Interviewer: The target is the ATP-dependent Clp protease proteolytic subunit from Pseudonocardiaceae: MLRERVIMLRSEVDDAEANRITAQLLLLEQADPTADIHLYINSPGGLVTAGMAIFDTMRLIRPDVVTWAAGLAAGIAQVLLSEGARGKRYALPHAKIMMRQPTGPPHPDRIQLDLLDRTNREMTAIIAAQTGQPVERIAADSAAGTWFSATEALDYGLVDGIRDRLSRHSH

The starting nanobody, numbered sequentially, is: QVQLVESGGGLVRTGGSLRLSCAASGSDLGKRVSKWYRQAPGLQREWIATISSDGNVRYASSVEGRFTGSRENEETVYLYLNNLEPEDTAVYYCEVTDLDTVRDYWGQGTQVTVSS

Computed backbone of the complex, before any changes:
Amino acid sequence: MLRERVIMLRSEVDDAEANRITAQLLLLEQADPTADIHLYINSPGGLVTAGMAIFDTMRLIRPDVVTWAAGLAAGIAQVLLSEGARGKRYALPHAKIMMRQPTGPPHPDRIQLDLLDRTNREMTAIIAAQTGQPVERIAADSAAGTWFSATEALDYGLVDGIRDRLSRHSH
Amino acid sequence: QVQLVESGGGLVRTGGSLRLSCAASGSDLGKRVSKWYRQAPGLQREWIATISSDGNVRYASSVEGRFTGSRENEETVYLYLNNLEPEDTAVYYCEVTDLDTVRDYWGQGTQVTVSS
């Protein structure tokens, strides 16, 4: 898989998973700074900070990162899916994509509430840029935990196409 | 059977504007997502814009602020090309994805040529 420049996010996004994916992205850039990297995503989400490390690395490196929703892309995993290179964000036909607000600890203090609120506004702005949807719609749909089929995600702007093969338009 | 026709290309000077149209008709077409691509000679096809079924539009960074997409109705979308530069010279293609069948349809393209 790594020889074909394919990275799998197949579990909850935690620090260990983020470190692994980040290292793979950097290794693949070093090996070839121009050829596309493919990120397959089947994840219920996880830690926002861990997901943002992957997010920032995807933007840092020179190759386009082609993203694929395969099974589930929820929460921060949806954000990673939709941060794929513009025009190269895909869903497999039966993928489910879920927009979801970041959650905080139970019974948060005032500082924790402020951090959660800032994080939520930041994520809302990111998803609005990814989809072209108004921030108000993103905020509402994220708060509702809205589910999208592959076709609904395409229409909403969460992905750019629906594909059933890895190397679809090879020339 | 689906019929998809792009039109509106032509020769224009730097700084000029054009309106491209893409009309897709067919008894089997439902809701659709329409996309614009372009391809300059010797280069790979480049995604330009996506127009959702409700008219929401996303743009490639290379054209954001200069190009505007819109949906006239279920059959027809437009791409307004403003402040054109020689680098915008390409054949512009429309792709339509039927949201009920997940089938993709392509037109033959319309040539845009921007002279110095």
């Amino acid at each position: 898989m790594l020889r074909e420049r394919v990275i799998m996010l197949r579990s909850e996004v935690d620090d260990a998973e983020a470190n692994r994916i980040t290292a793979q992205l950097l290794l693949l850039e070093q090996a070839d700074p121009t050829a596309d990297i493919h990120l397959y995503i089947n994840s219920p989400g996880g830690l926002v900070t861990a997901g943002m490390a992957i997010f920032d690395t995807m933007r840092l490196i020179r190759p386009d990162v082609v993203t694929w929703a395969a099974g589930l892309a929820a929460g921060i995993a949806q954000v990673l899916l939709s941060e794929g290179a513009r025009g190269k964000r895909y869903a497999l036909p039966h993928a489910k994509i879920m927009m979801r607000q970041p959650t905080g600890p139970p019974h948060p203090d005032r500082i924790q509430l402020d951090l959660l609120d800032r994080t939520n506004r930041e994520m809302t702005a990111i998803i609005a840029a990814q989809t072209g949807q108004p921030v108000e719609r993103i905020a509402a749909d994220s708060a509702a935990g809205t589910w999208f089929s592959a076709t609904e995600a395409l229409d909403y702007g969460l992905v750019d196409g629906i594909r059933d093969r890895l190397s679809r338009h090879s020339h | 059977q689906v019929q998809l026709v792009e039109s509106g290309g032509g020769l224009v000077r730097t700084g000029g504007s054009l309106r491209l149209s893409c009309a897709a008709s067919g008894s089997d077409l439902g809701k659709r997502v329409s996309k614009w691509y372009r391809q300059a000679p010797g280069l790979q096809r480049e995604w330009i814009a996506t127009i959702s079924s409700d008219g929401n539009v996303r743009y490639a960074s290379s054209v954001e602020g200069r190009f505007t997409g819109s949906r006239e109705n279920e059959e027809t979308v437009y791409l307004y090309l403003n402040n054109l530069e020689p680098e915008d010279t390409a054949v512009y293609y429309c792709e339509v994805t039927d949201l009920d069948t997940v089938r993709d349809y392509w037109g033959q393209g319309t040539q845009v040529t921007v002279s110095s």

Designer: All structures and binding outcomes here are computed predictions, not laboratory measurements.

Interviewer: Judge the first step, Thr97Lys with Val102Asn in CDR3: does predicted binding drop?

Designer: Yes, sharply. Thr97 and Val102 rest against the target's Leu154 and Ile162, and the variant has no reliable placement. More polar side chains probably suit these greasy neighbours poorly.

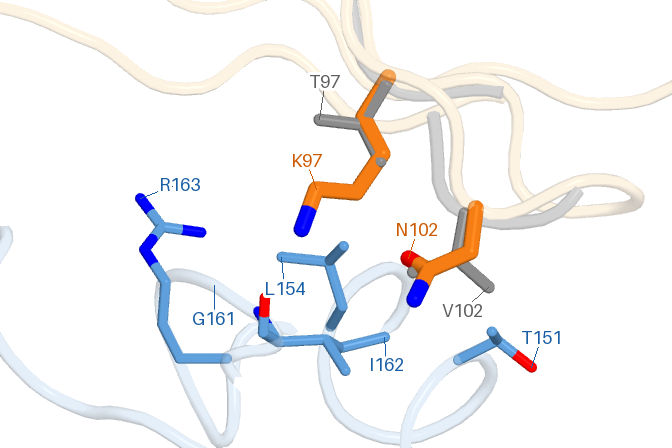
Thr97Lys and Val102Asn overlaid on the earlier pose near target Leu154 and Ile162, with old side chains gray, new ones orange and target residues blue. Dashes in these pictures mark polar contacts in a single prediction; the text follows the consensus of the predictions, so the two can differ.

Interviewer: Is Leu99Tyr, also in CDR3, expected to bind less well?

Designer: Yes, predicted binding is much weaker. Leu99 lies against the target's Asp155, and with tyrosine no clear pose emerges. The ring may fit badly.

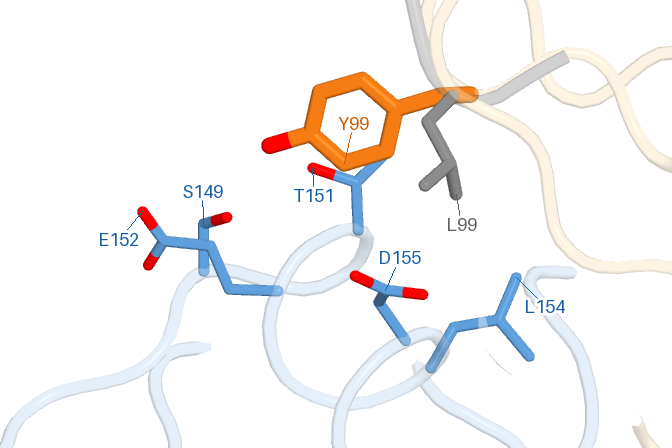
Leu99Tyr overlaid on the earlier pose near target Leu154 and Asp155.

Interviewer: With Val33Phe in CDR1 and Ser53Leu in CDR2, is the modelled binder less sticky?

Designer: Yes, far less, and its position is uncertain. Val33 touches the target's Leu154 and Asp155, while Ser53 hydrogen-bonds to Asp155 through backbone and side chain. Leucine lacks that hydroxyl, and phenylalanine may crowd the site.

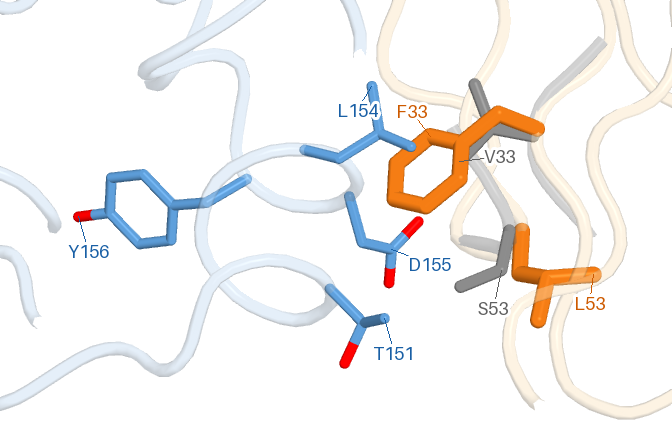
Val33Phe and Ser53Leu overlaid on the earlier pose near target Leu154 and Asp155.

Interviewer: Judge Ser52Thr in CDR2: does predicted binding fall?

Designer: Yes, steeply, with no dependable pose. Ser52 sits against the target's Asp155, perhaps too snugly for an extra methyl.

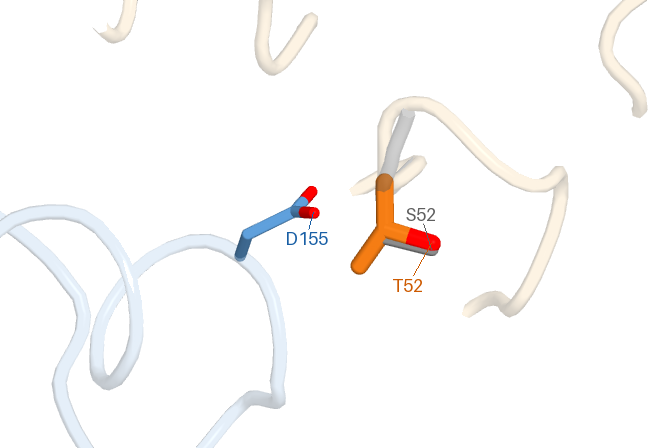
Ser52Thr overlaid on the earlier pose beside target Asp155.

Interviewer: Would one expect Asn56Arg with Arg58Gln, both in CDR2, to bind less well?

Designer: No, better binding is expected, and this becomes the working design. Asn56 hydrogen-bonds to the target backbone at Thr131 and Gly132; arginine reaches it at Thr131, Asp155 and Tyr156. Gln58 keeps the contacts with target Gln130 and Thr131, giving up a salt bridge to Asp160 but removing a like charge near Arg89. Elsewhere, the binder's Ser52 loses its packing and Glu64 its salt bridge to target Arg86. Longer reach and less repulsion may outweigh those losses, though neither replacement is isolated.

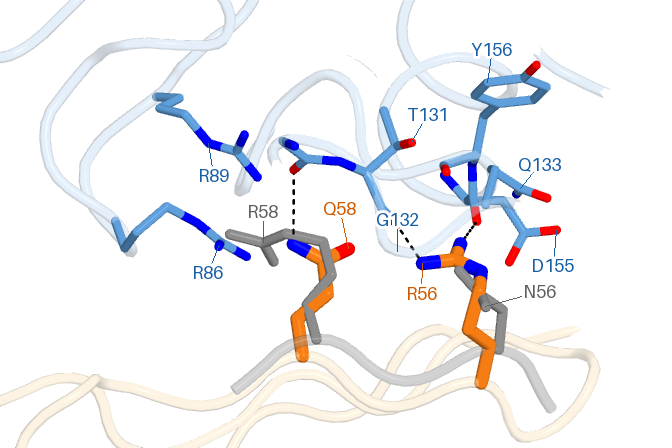
Asn56Arg and Arg58Gln near target Arg89, Thr131, Asp155 and Tyr156.

Interviewer: With Ser53Asn and Leu99His, does the modelled binder become less sticky?

Designer: Yes, far less in the prediction, which cannot place it reliably. Ser53 bonds to the target's Asp155, and Leu99 now touches Thr151 as well as Asp155. Either new shape could disturb that fit.

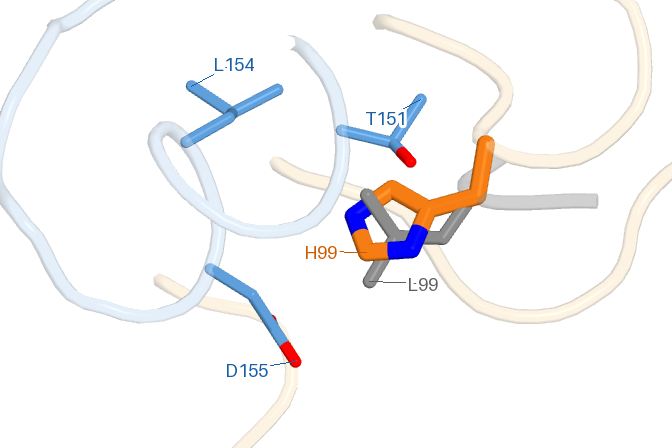
Leu99His near target Thr151, Leu154 and Asp155.

Interviewer: Judge Arg32Thr in CDR1: does computed binding drop?

Designer: No, it climbs, and the working design takes up Thr32. Neither side chain touches the target consistently, so contacts don't explain the gain.

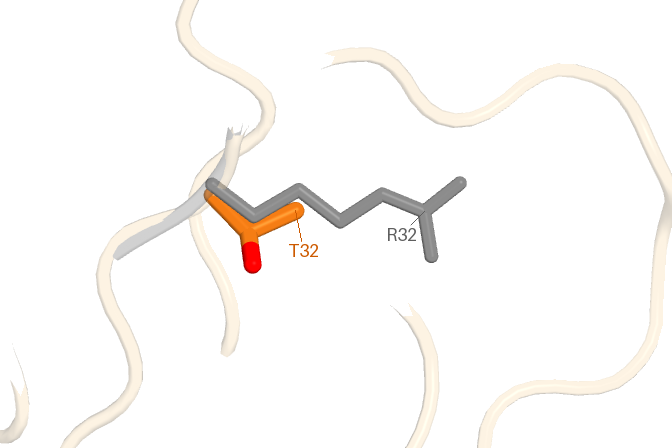
Arg32Thr, with no target residue close enough to draw.

Interviewer: Is Arg56Thr, together with Glu95Asp in CDR3, expected to bind less well?

Designer: Yes, predicted binding is much weaker, without a settled pose. Threonine is probably too short for Arg56's bonds to the target backbone. Glu95 only grazes the target's Arg163, and its share is unclear.

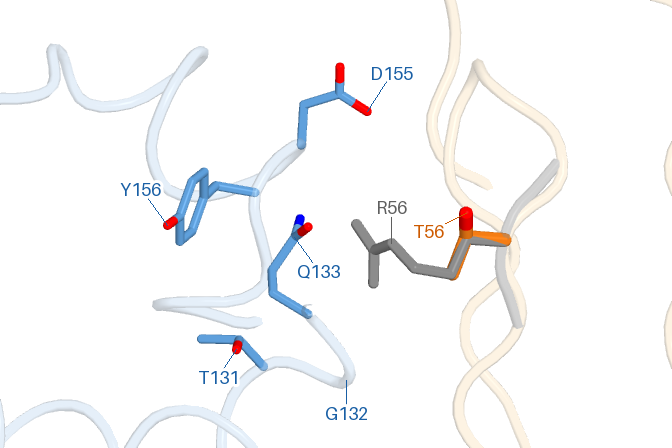
Arg56Thr overlaid on the earlier pose near target Thr131, Asp155 and Tyr156.

Interviewer: Do Val33Leu and Thr97Asn make the modelled binder less sticky?

Designer: Yes, markedly, leaving its placement in doubt. Val33 and Thr97 both lean on the target's Leu154. Their compact shapes, branched close to the backbone, may matter there.

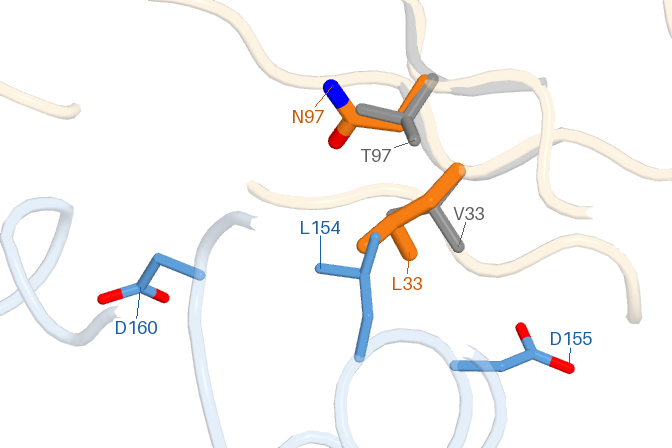
Val33Leu and Thr97Asn overlaid on the earlier pose near target Leu154 and Asp155.

Interviewer: Judge Ser52Gly with Arg56Gly: does predicted binding decline?

Designer: Yes, greatly, and no trustworthy pose remains. Ser52 now hydrogen-bonds to the target's Asp155 backbone, as Arg56 does. Glycines remove both side chains and may loosen CDR2.

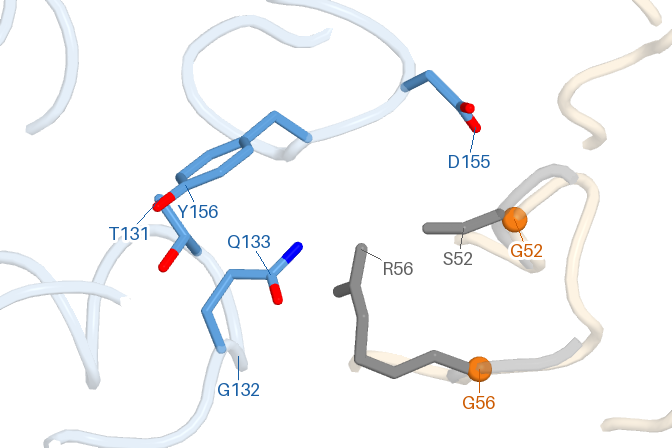
Ser52Gly and Arg56Gly overlaid on the earlier pose near target Thr131, Asp155 and Tyr156.

Interviewer: Would one expect Leu99Phe to bind less well than the working design?

Designer: Yes, predicted binding is far weaker, with an uncertain pose. Leu99 here nestles against the target's Thr151, Leu154 and Asp155. Phenylalanine is also hydrophobic, so shape seems to be the problem, as with tyrosine.

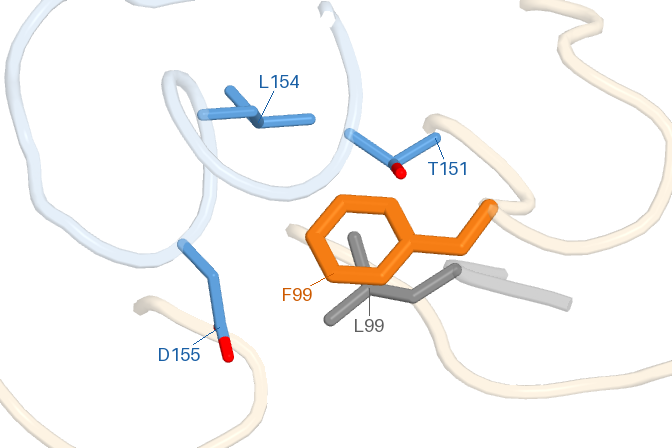
Leu99Phe near target Thr151, Leu154 and Asp155.

Interviewer: With Leu99Glu and Val102Glu, is the modelled binder less sticky?

Designer: Yes, much less by prediction, and it finds no firm placement. Leu99 and Val102 cover the target's Thr151, Leu154 and Ile162 between them. Charges are probably costly to bury there, especially beside its acidic Asp155.

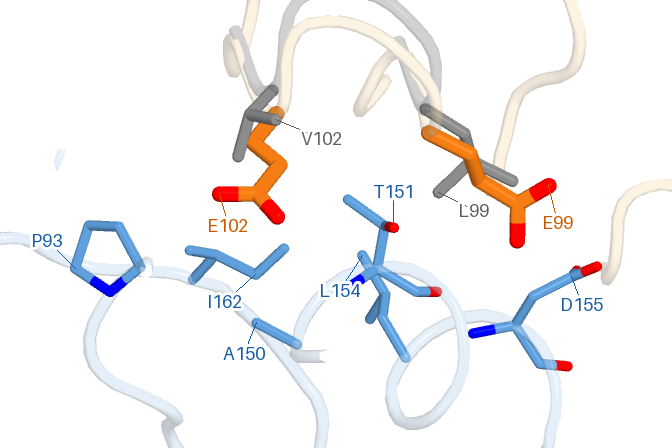
Leu99Glu and Val102Glu overlaid on the earlier pose near target Thr151, Asp155 and Ile162.

Interviewer: Judge the step pairing Lys35Tyr in CDR1 with Thr50Ser in CDR2: does computed binding drop?

Designer: Yes, heavily, with no convincing pose. Lys35 hydrogen-bonds to the target's Asp160 backbone, which a rigid ring may not manage. Thr50 has no lasting target contact, but could matter indirectly.

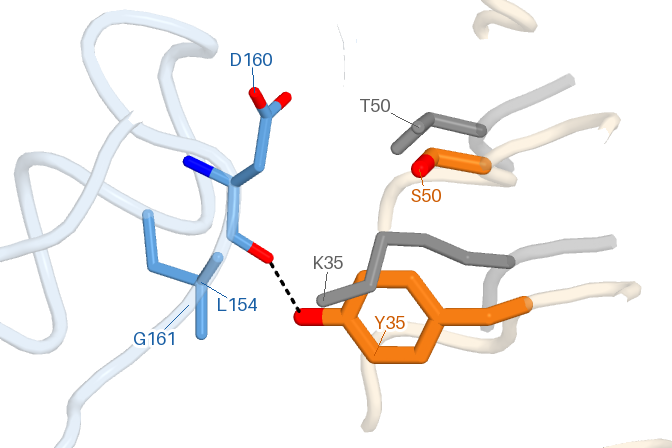
Lys35Tyr and Thr50Ser near target Leu154, Asp160 and Gly161.

Interviewer: Would one anticipate poorer predicted binding with Arg56Glu and Leu99Gly?

Designer: Yes, far poorer, and the pose is unresolved. Glutamate cannot donate Arg56's hydrogen bonds to the target's backbone oxygens, and glycine removes Leu99's packing surface. Both plausibly contribute.

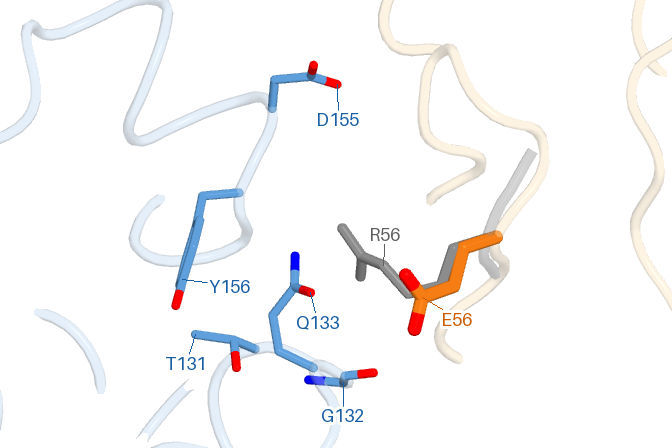
Arg56Glu overlaid on the earlier pose near target Thr131, Asp155 and Tyr156.

Interviewer: Does Arg56His alone leave the modelled binder less sticky?

Designer: Yes, much less. Histidine touches the target's Gly132 and bonds to its backbone, but misses Thr131, Asp155 and Tyr156. The binder's Ser52 also loses its bond to Asp155, and Gln58 its contact with Gly132. Arginine's reach appears to support the surrounding loop.

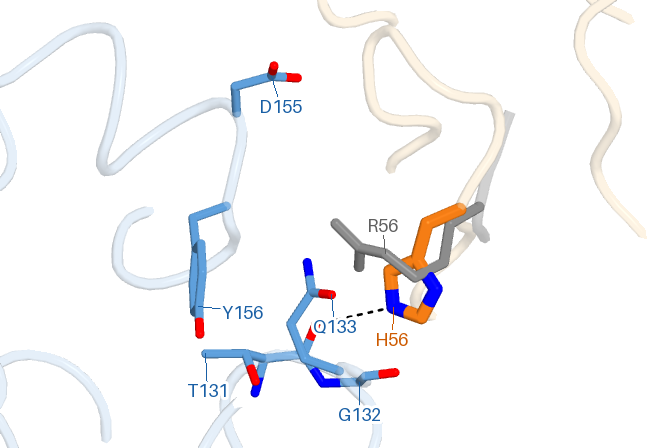
Arg56His near target Thr131, Gly132, Asp155 and Tyr156.

Interviewer: Judge Ser52Asp: does predicted binding fall?

Designer: Yes, sharply, without a credible pose. Serine's hydroxyl bonds to the target's Asp155 backbone; aspartate is larger, cannot donate that bond and probably repels Asp155.

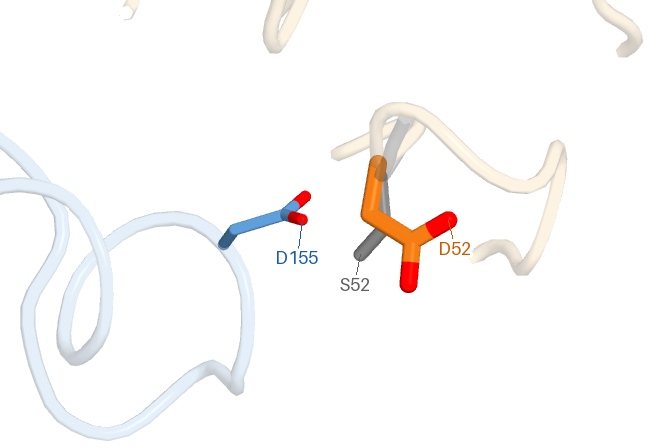
Ser52Asp overlaid on the earlier pose beside target Asp155.

Interviewer: Would one expect Glu95Asp with Val102Met to bind less well?

Designer: No, better binding is expected, and both join the working design. Asp95, like glutamate, only brushes the target's Arg163. Met102 keeps valine's contacts with target Thr151 and Ile162 and adds Pro93. A longer nonpolar chain plausibly fills that patch better, though this step cannot separate the replacements.

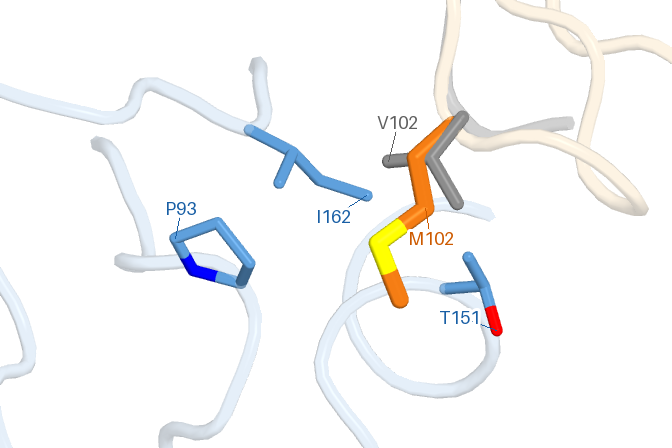
Val102Met near target Pro93, Thr151 and Ile162.

Interviewer: Which design comes out best?

Designer: The one carrying Arg32Thr, Asn56Arg, Arg58Gln, Glu95Asp and Val102Met, with a confident pose and far better predicted binding than the start: QVQLVESGGGLVRTGGSLRLSCAASGSDLGKTVSKWYRQAPGLQREWIATISSDGRVQYASSVEGRFTGSRENEETVYLYLNNLEPEDTAVYYCDVTDLDTMRDYWGQGTQVTVSS

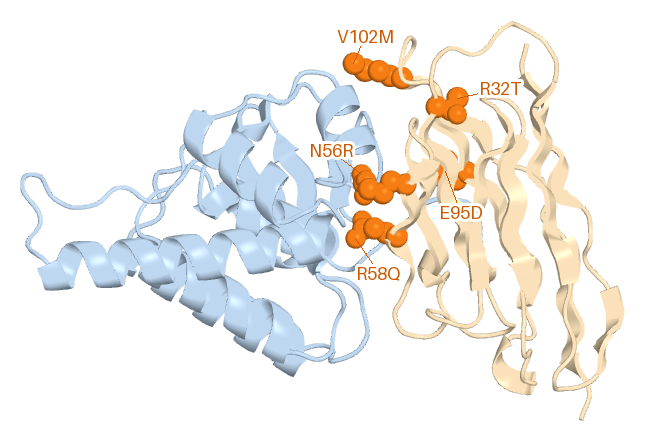
The final complex, target pale blue and binder pale orange, with changed side chains as orange spheres.

Interviewer: What does this target want from a binder?

Designer: The predictions favor close packing around the target's helical Thr151, Leu154 and Asp155, using compact Val33 and Thr97, leucine at 99, and methionine at 102 extending to target Pro93 and Ile162. They favor hydrogen-bond donors alongside: small Ser52 and Ser53 at the target's Asp155, long Arg56 at its Thr131, Asp155 and Tyr156 backbone, Lys35 at its Asp160, and neutral Gln58 at its Arg86. The binder's framework Tyr37, Gln44 and Trp47 meet the target's Arg86 to Lys88 loop, and its Asp104 pairs with target Arg163.

They disfavor rings at binder position 99, threonine or aspartate at 52, and histidine at 56. With less certainty, because these come in pairs, they also disfavor bulkier residues at 33 and 53, glycines at contact positions, and charges against the nonpolar patch.